# Nanobody design against S-adenosylmethionine decarboxylase

The target is S-adenosylmethionine decarboxylase from the Patescibacteria group, an enzyme of polyamine synthesis. The site spans one face of a helix, the loop after it and the start of the next strand.

Target sequence, possibly a single domain: MKSPRYHVIVDLTHAKPDVIRDQSRLEQFLKDIVTRVEMKIISGPTAVQGVPENPGLSAFAVLDYSHAAVHTFTEHDEVMIDIFSCKPFDREKARQAVLETFATPESDVRSQEIWWQSQTV

Starting nanobody: EVQLVESGGGLVQAGESLRLSCAASGSSSDPPKEGWYRQPPGKQREGVAAILLYGYLTYAESVKGRFAISKANAKNTVYLQMNSLRPEDTAVYYCKVFMRDIRYWGQGTQVTVSS

Backbone model:
């Protein structure tokens, strides 16, 4: 029996340019969002620079129930946030943290929630 | 069909306040994004304030703490309260609504702030 999967993805455009280029701001964001969804970081957060042909930053943290990641794409001021968990979490609080950190009046925001659980037929 | 009518612009002195209004005609069920843009003289149109998904309010850094966006539930009207106006706030201000994959713009209202 596989446990359920809980996932939230938030993409937004026209993100704050200074935030998406600052490794320390991304690491602090991961600490903040994990606290809001009542999980704990067990490894990280670690931020790294992306490859030259896809410039931006990535930050990642392993959580007590899976992971949180943020990826920025600096050519178009975009950001994607990904939280995956085997435990339910407040996905609205997660989205709120994303919007508070990155959104501008010009942002288009897309969010998807995914869950999956196997059942015997 | 949505039509947007803006009002409240004008000529004011630096430090004064104005309140812009944007009245929407048509269905009032769930507009997902409402906002104010401005176009300063000789510059591109830029976002000023918006009500995003989930009711989240966001502002351009240049107006944060001075401008406030709000919505009147009963009148399908979005407001922009503009306090402590500066000459650099001089622009044509546009109301924008994004609904059912269509962007609707108001006609624009001129705001001129003199020193």

All structures and outcomes here are computed from predicted models of the interface, and none is measured. Numbering is sequential along each chain and follows no antibody scheme. Each variant is made from, and compared with, the parent sequence, meaning the best design so far. Residues belong to the nanobody unless marked as the target's.

## CDR2 and CDR1 across the site

The first variant changes L to F at position 53 and Y to W at position 54. In CDR2, L53 rests against target V109 and Y54 against target R95. The pair is predicted to be severely damaging, and the nanobody can no longer be placed reliably. The larger rings may crowd the helix and strand, though neither edit can be blamed alone.

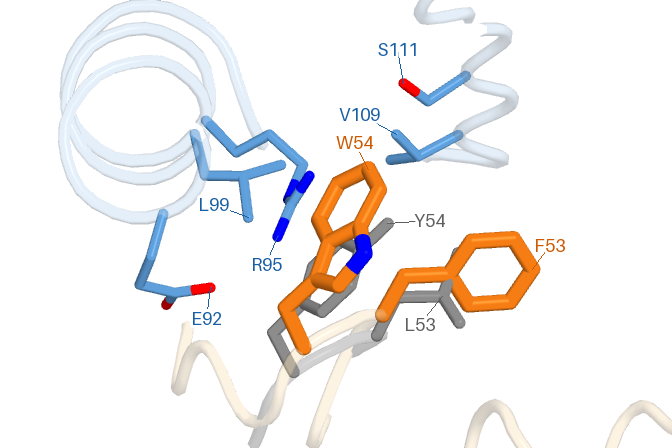
L to F at position 53 and Y to W at position 54, with old side chains gray, new ones orange and target residues, including R95 and V109, blue. The close-ups each come from a single predicted structure, whose polar contacts are dashed; the text follows the consensus of the predictions, so the two can differ.

Next come P to T at position 32 in CDR1 and T to V at position 58 in CDR2. P32 has no consistent contact, while T58 lies against T104 and P105 of the target loop. Predicted binding is improved, and both edits are kept. T32 stays out of steady contact, but V58 also reaches target A103. K33 gains a hydrogen bond to the backbone of target P105, and Y54 to target S111. A nonpolar valine may suit this loop better, although the edits are not tested separately.

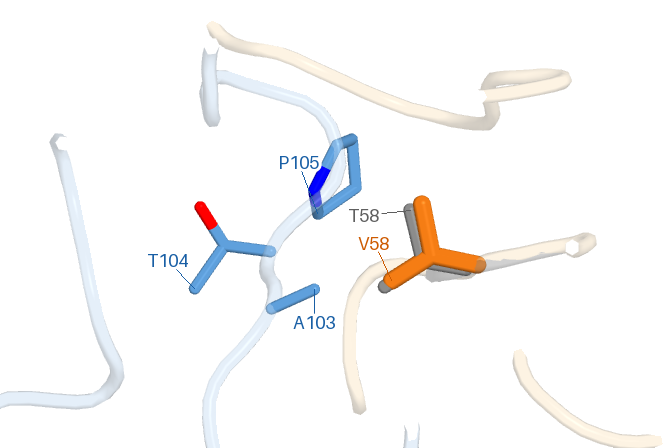
T to V at position 58, beside target A103, T104 and P105.

K to V at position 33 replaces a CDR1 lysine that forms a salt bridge with target D108 and hydrogen bonds to the target backbone from P105 to S107. The edit is predicted to improve binding greatly and joins the parent sequence. V33 sits against target D108, T32 now touches target V109 and bonds to its backbone, and framework Y37 bonds to the backbone of target E106. The recent gains at Y54 and V58 disappear, as does a like-charge approach between K64 and target K16. The short side chain probably lets CDR1 settle closer to the strand.

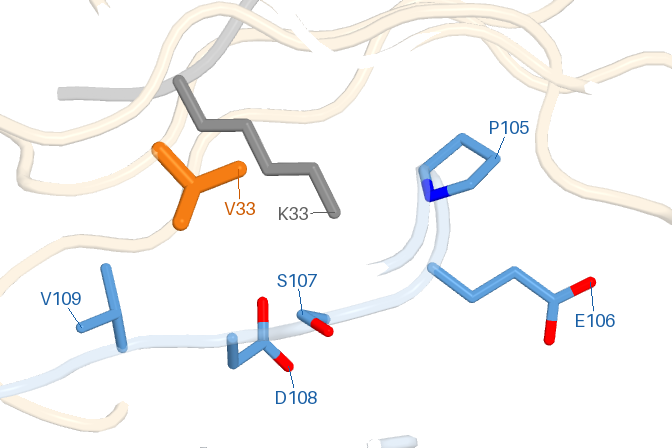
K to V at position 33, with target P105 through V109.

## CDR3 and the neighbouring loops

One variant pairs L to I at position 53, which contacts target V109, with R to N at position 100, a CDR3 residue with no regular partner. Predicted binding is essentially unchanged, so neither is kept. I53 extends to target R95 and L99, and R103 bonds to the backbone of target E106, without evident benefit.

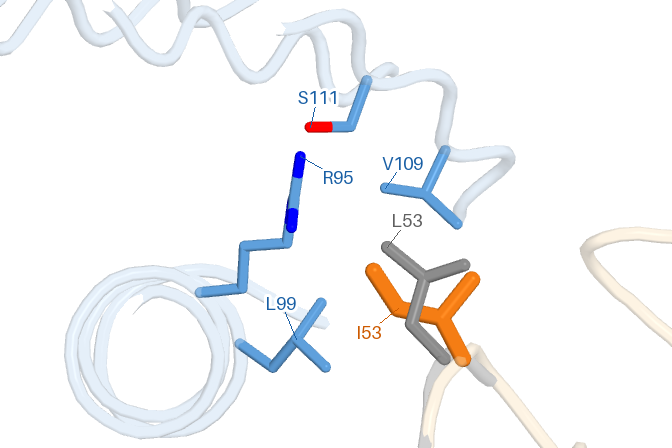
L to I at position 53, near target R95, L99 and V109.

M to Q at position 99 alters another CDR3 residue lacking a stable contact. It is predicted to be tolerated, with no gain, and is not retained. The glutamine also fails to engage the target, which probably explains the indifference.

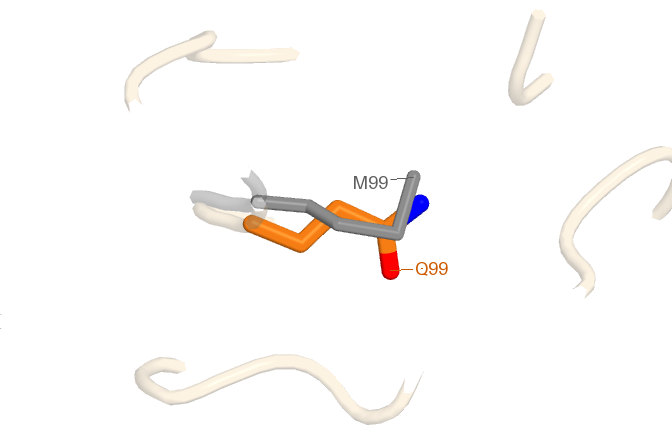
M to Q at position 99, with no target residue near enough to draw.

V to L at position 33 and K to H at position 96 both concern target D108, which V33 touches and K96 of CDR3 holds in a salt bridge. Predicted binding is sharply reduced. L33 shifts to target E106 and S107, H96 only grazes target P105, and T32 and Y37 lose their bonds to the target backbone. Extra bulk, lost charge or both may unseat the loop.

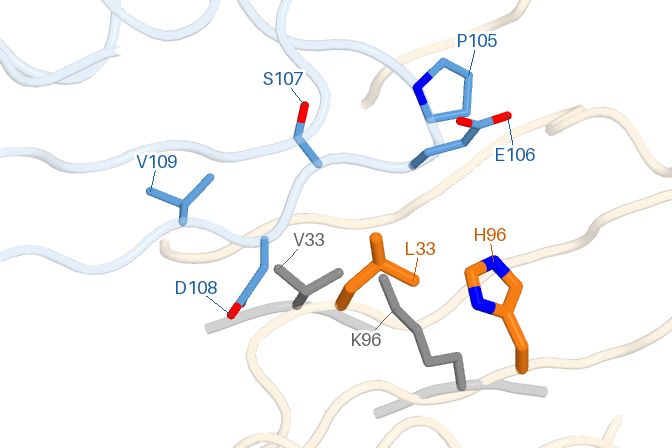
V to L at position 33 and K to H at position 96, with target P105 through V109.

F to V at position 98 removes a CDR3 ring that leans on target D108. This is predicted to impair binding. V98 hardly reaches the aspartate, and T32 and Y37 again lose their hydrogen bonds, suggesting that the ring supports the surrounding interface.

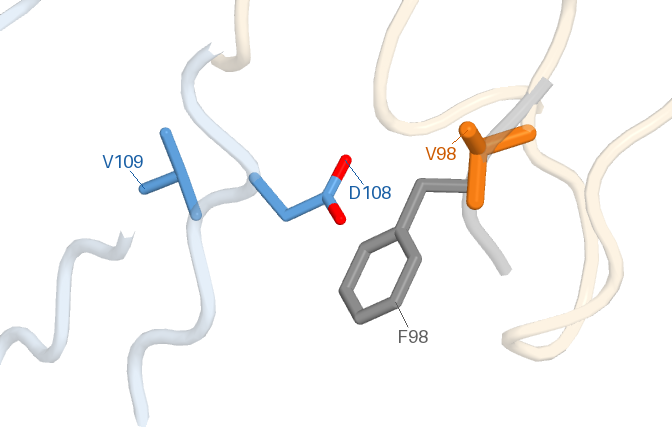
F to V at position 98, beside target D108 and V109.

## CDR2 at the helix and strand

Y to K at position 56 comes with Y to R at position 59. Y56 covers L99 and E100 on the target helix, whereas Y59 only brushes target P105. The combination is predicted to be highly damaging, leaving no dependable model of the complex. Loss of aromatic contact with the helix is a plausible cause, but position 59 could contribute.

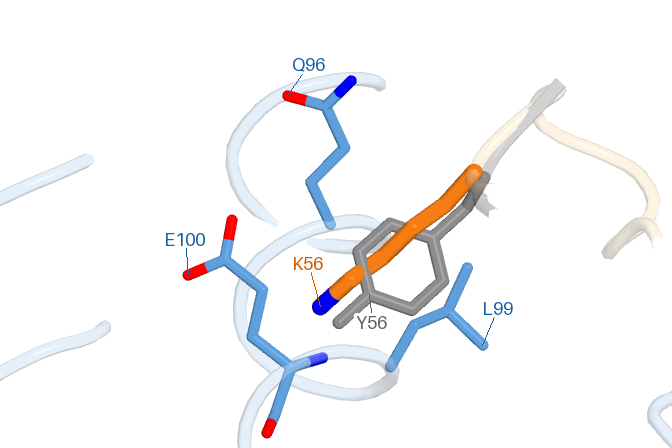
Y to K at position 56, overlaid on the parent's pose near target Q96, L99 and E100.

L to I at position 53 now appears alone, replacing the leucine against target V109. Predicted binding is again about the same, and leucine stays. I53 adds target R95 and L99, while T32 loses its packing against target V109. These similarly sized aliphatic residues seem interchangeable.

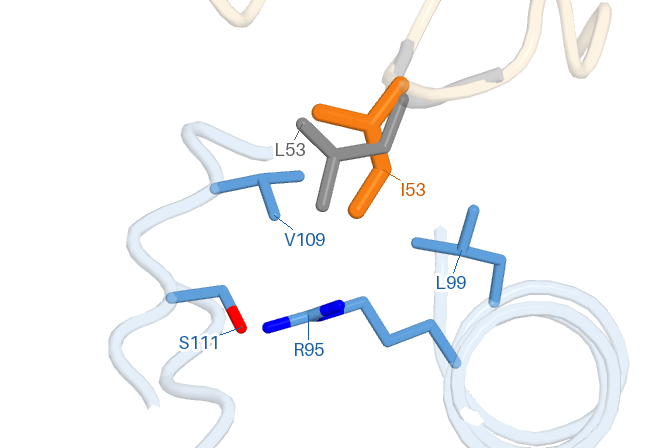
L to I at position 53, with target R95, L99, V109 and S111.

L to Y at position 53 puts a ring at that same contact with target V109. The edit is predicted to be damaging, even though Y53 touches target V109, R110 and S111 and bonds to the backbone of the serine. The contacts do not explain the loss, though a ring may fit less comfortably here.

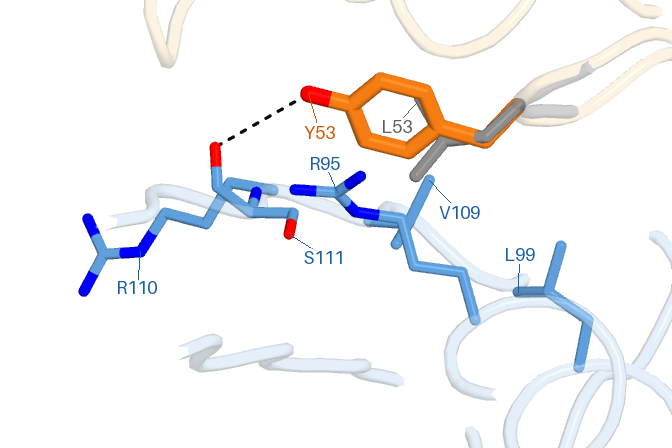
L to Y at position 53, with target R95, L99 and V109 through S111.

Y to D at position 56 changes only the tyrosine over target L99 and E100. Predicted binding is greatly reduced, and no trustworthy binding orientation emerges. Aspartate probably covers the target leucine poorly and may be repelled by the glutamate.

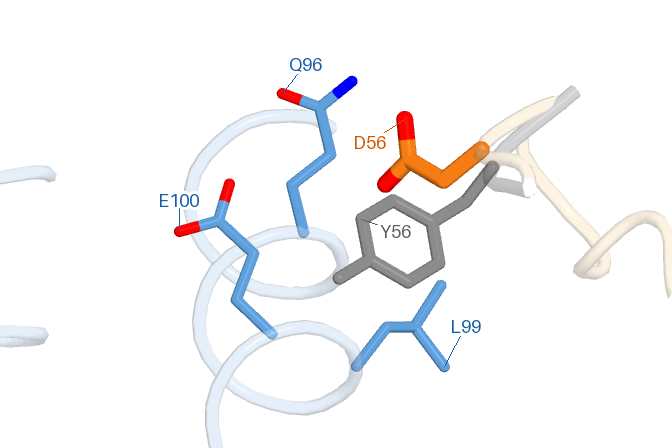
Y to D at position 56, overlaid on the parent's pose near target Q96, L99 and E100.

Y to G at position 54 is combined with G to D at position 55. Y54 touches target E92 and R95 and hydrogen bonds to the latter, while G55 has no lasting contact. The pair is predicted to be advantageous and is carried forward. G54 has no steady partner and D55 sits near the like charge of target E92, but L53 now reaches target R95 and L99. Removing the ring may let CDR2 fit the helix better, though neither edit is isolated.

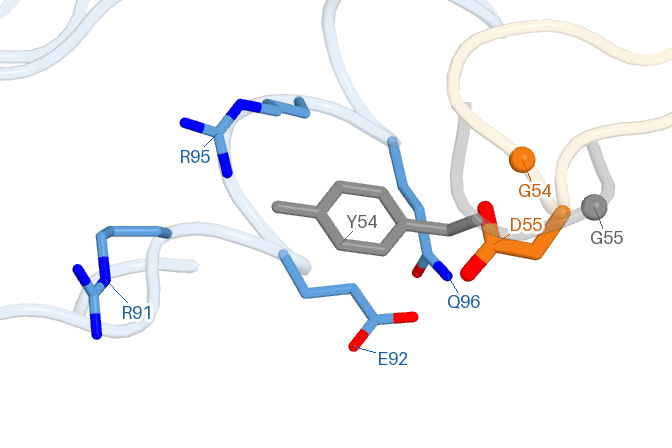
Y to G at position 54 and G to D at position 55, near target R91, E92, R95 and Q96.

## Around target V109

T to M at position 32 and K to N at position 96 replace the threonine bonded to the backbone of target V109 and the lysine paired with target D108. Together they are predicted to impair binding. M32 touches target V109 and R110 without the hydrogen bond, N96 disengages, and V33 loses target D108. Either missing polar interaction could be responsible.

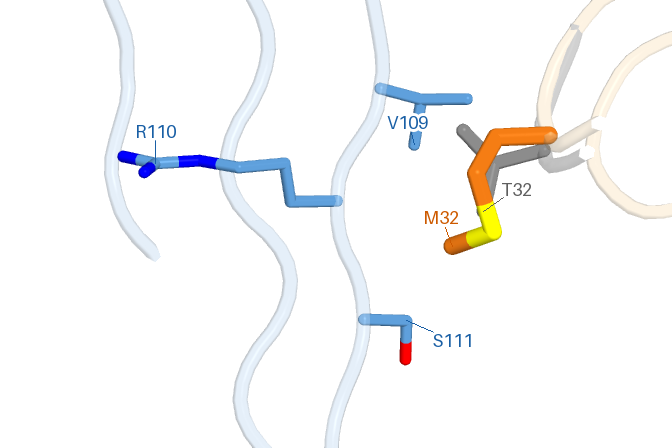
T to M at position 32, beside target V109, R110 and S111.

P to V at position 31 accompanies L to F at position 52. P31 in CDR1 has no consistent contact, and L52 in CDR2 meets target L99 and V109. The variant is predicted to be tolerated, and the parent sequence stands. V31 remains unengaged, while F52 keeps the leucine's partners and adds target A103 and S107. V58 also reaches target A103, and R103 bonds to the backbone of target E106. There appears to be room for a larger hydrophobic residue, but no reward.

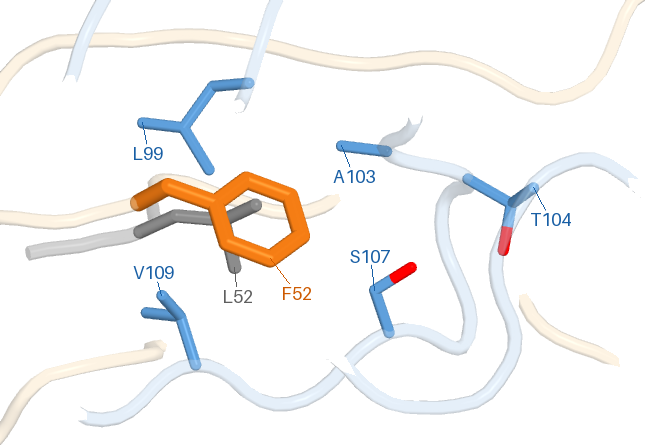
L to F at position 52, among target L99, A103, S107 and V109.

Another variant changes L to R at position 53 and Y to H at position 56. L53 contacts target R95, L99 and V109, and Y56 contacts target L99 and E100. Predicted binding is reduced. Both new residues keep those partners, and R53 bonds to target S111, but it also brings positive charge close to target R95. That repulsion or the smaller, more polar ring at 56 may account for the decline.

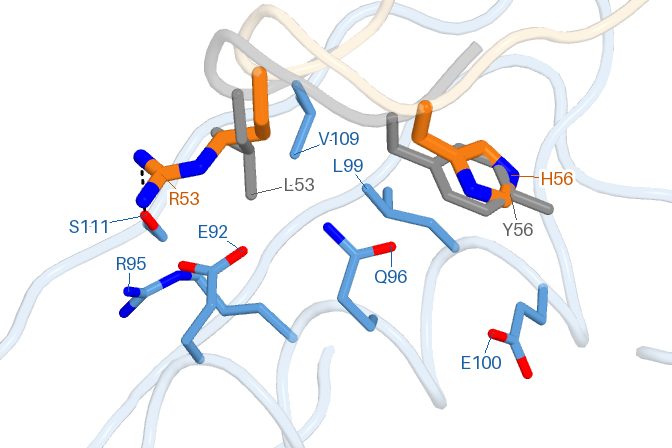
L to R at position 53 and Y to H at position 56, with target R95, L99, E100, V109 and S111.

L to T at position 52 shortens the side chain lying against target L99 and V109. It is predicted to be very damaging, and the nanobody's placement becomes uncertain. Threonine is probably too small and polar for this hydrophobic patch.

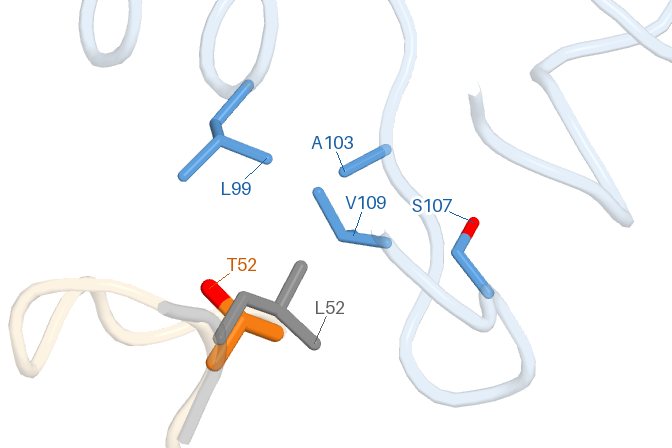
L to T at position 52, near target L99, A103, S107 and V109.

## The whole interface

Best design: EVQLVESGGGLVQAGESLRLSCAASGSSSDPTVEGWYRQPPGKQREGVAAILLGDYLVYAESVKGRFAISKANAKNTVYLQMNSLRPEDTAVYYCKVFMRDIRYWGQGTQVTVSS

It carries P to T at position 32, K to V at position 33, Y to G at position 54, G to D at position 55 and T to V at position 58. Its predicted binding is greatly improved over the start, and the interface is modelled with confidence.

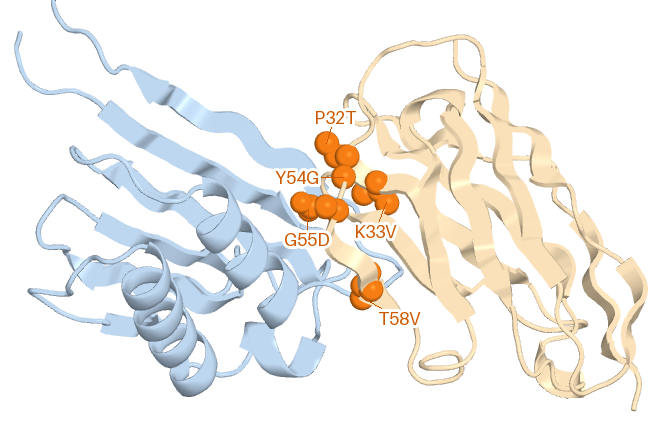
The final complex, with the target pale blue, the nanobody pale orange and side chains that differ from the start as orange spheres.

The predictions favor a hydrophobic CDR2 surface over target L99 and V109: leucine or phenylalanine at 52, leucine or isoleucine at 53, and tyrosine at 56. Position 54 needs no ring, at least alongside D55. Along the target loop and strand, they favor a compact valine at 33, with T32 and Y37 bonding to the target backbone and A50 and V58 against target P105. Target D108 is met by the ring of F98 and the positive charges of K96 and R103, while D101 pairs with target R110.

The predictions disfavor small polar residues at 52 or 56, a ring at 53, lysine at 33 and shrinking F98. On the weaker evidence of paired edits, they also discourage positive charge at 53 or 56 and replacing K96. Added contacts alone do not ensure better predicted binding at this site.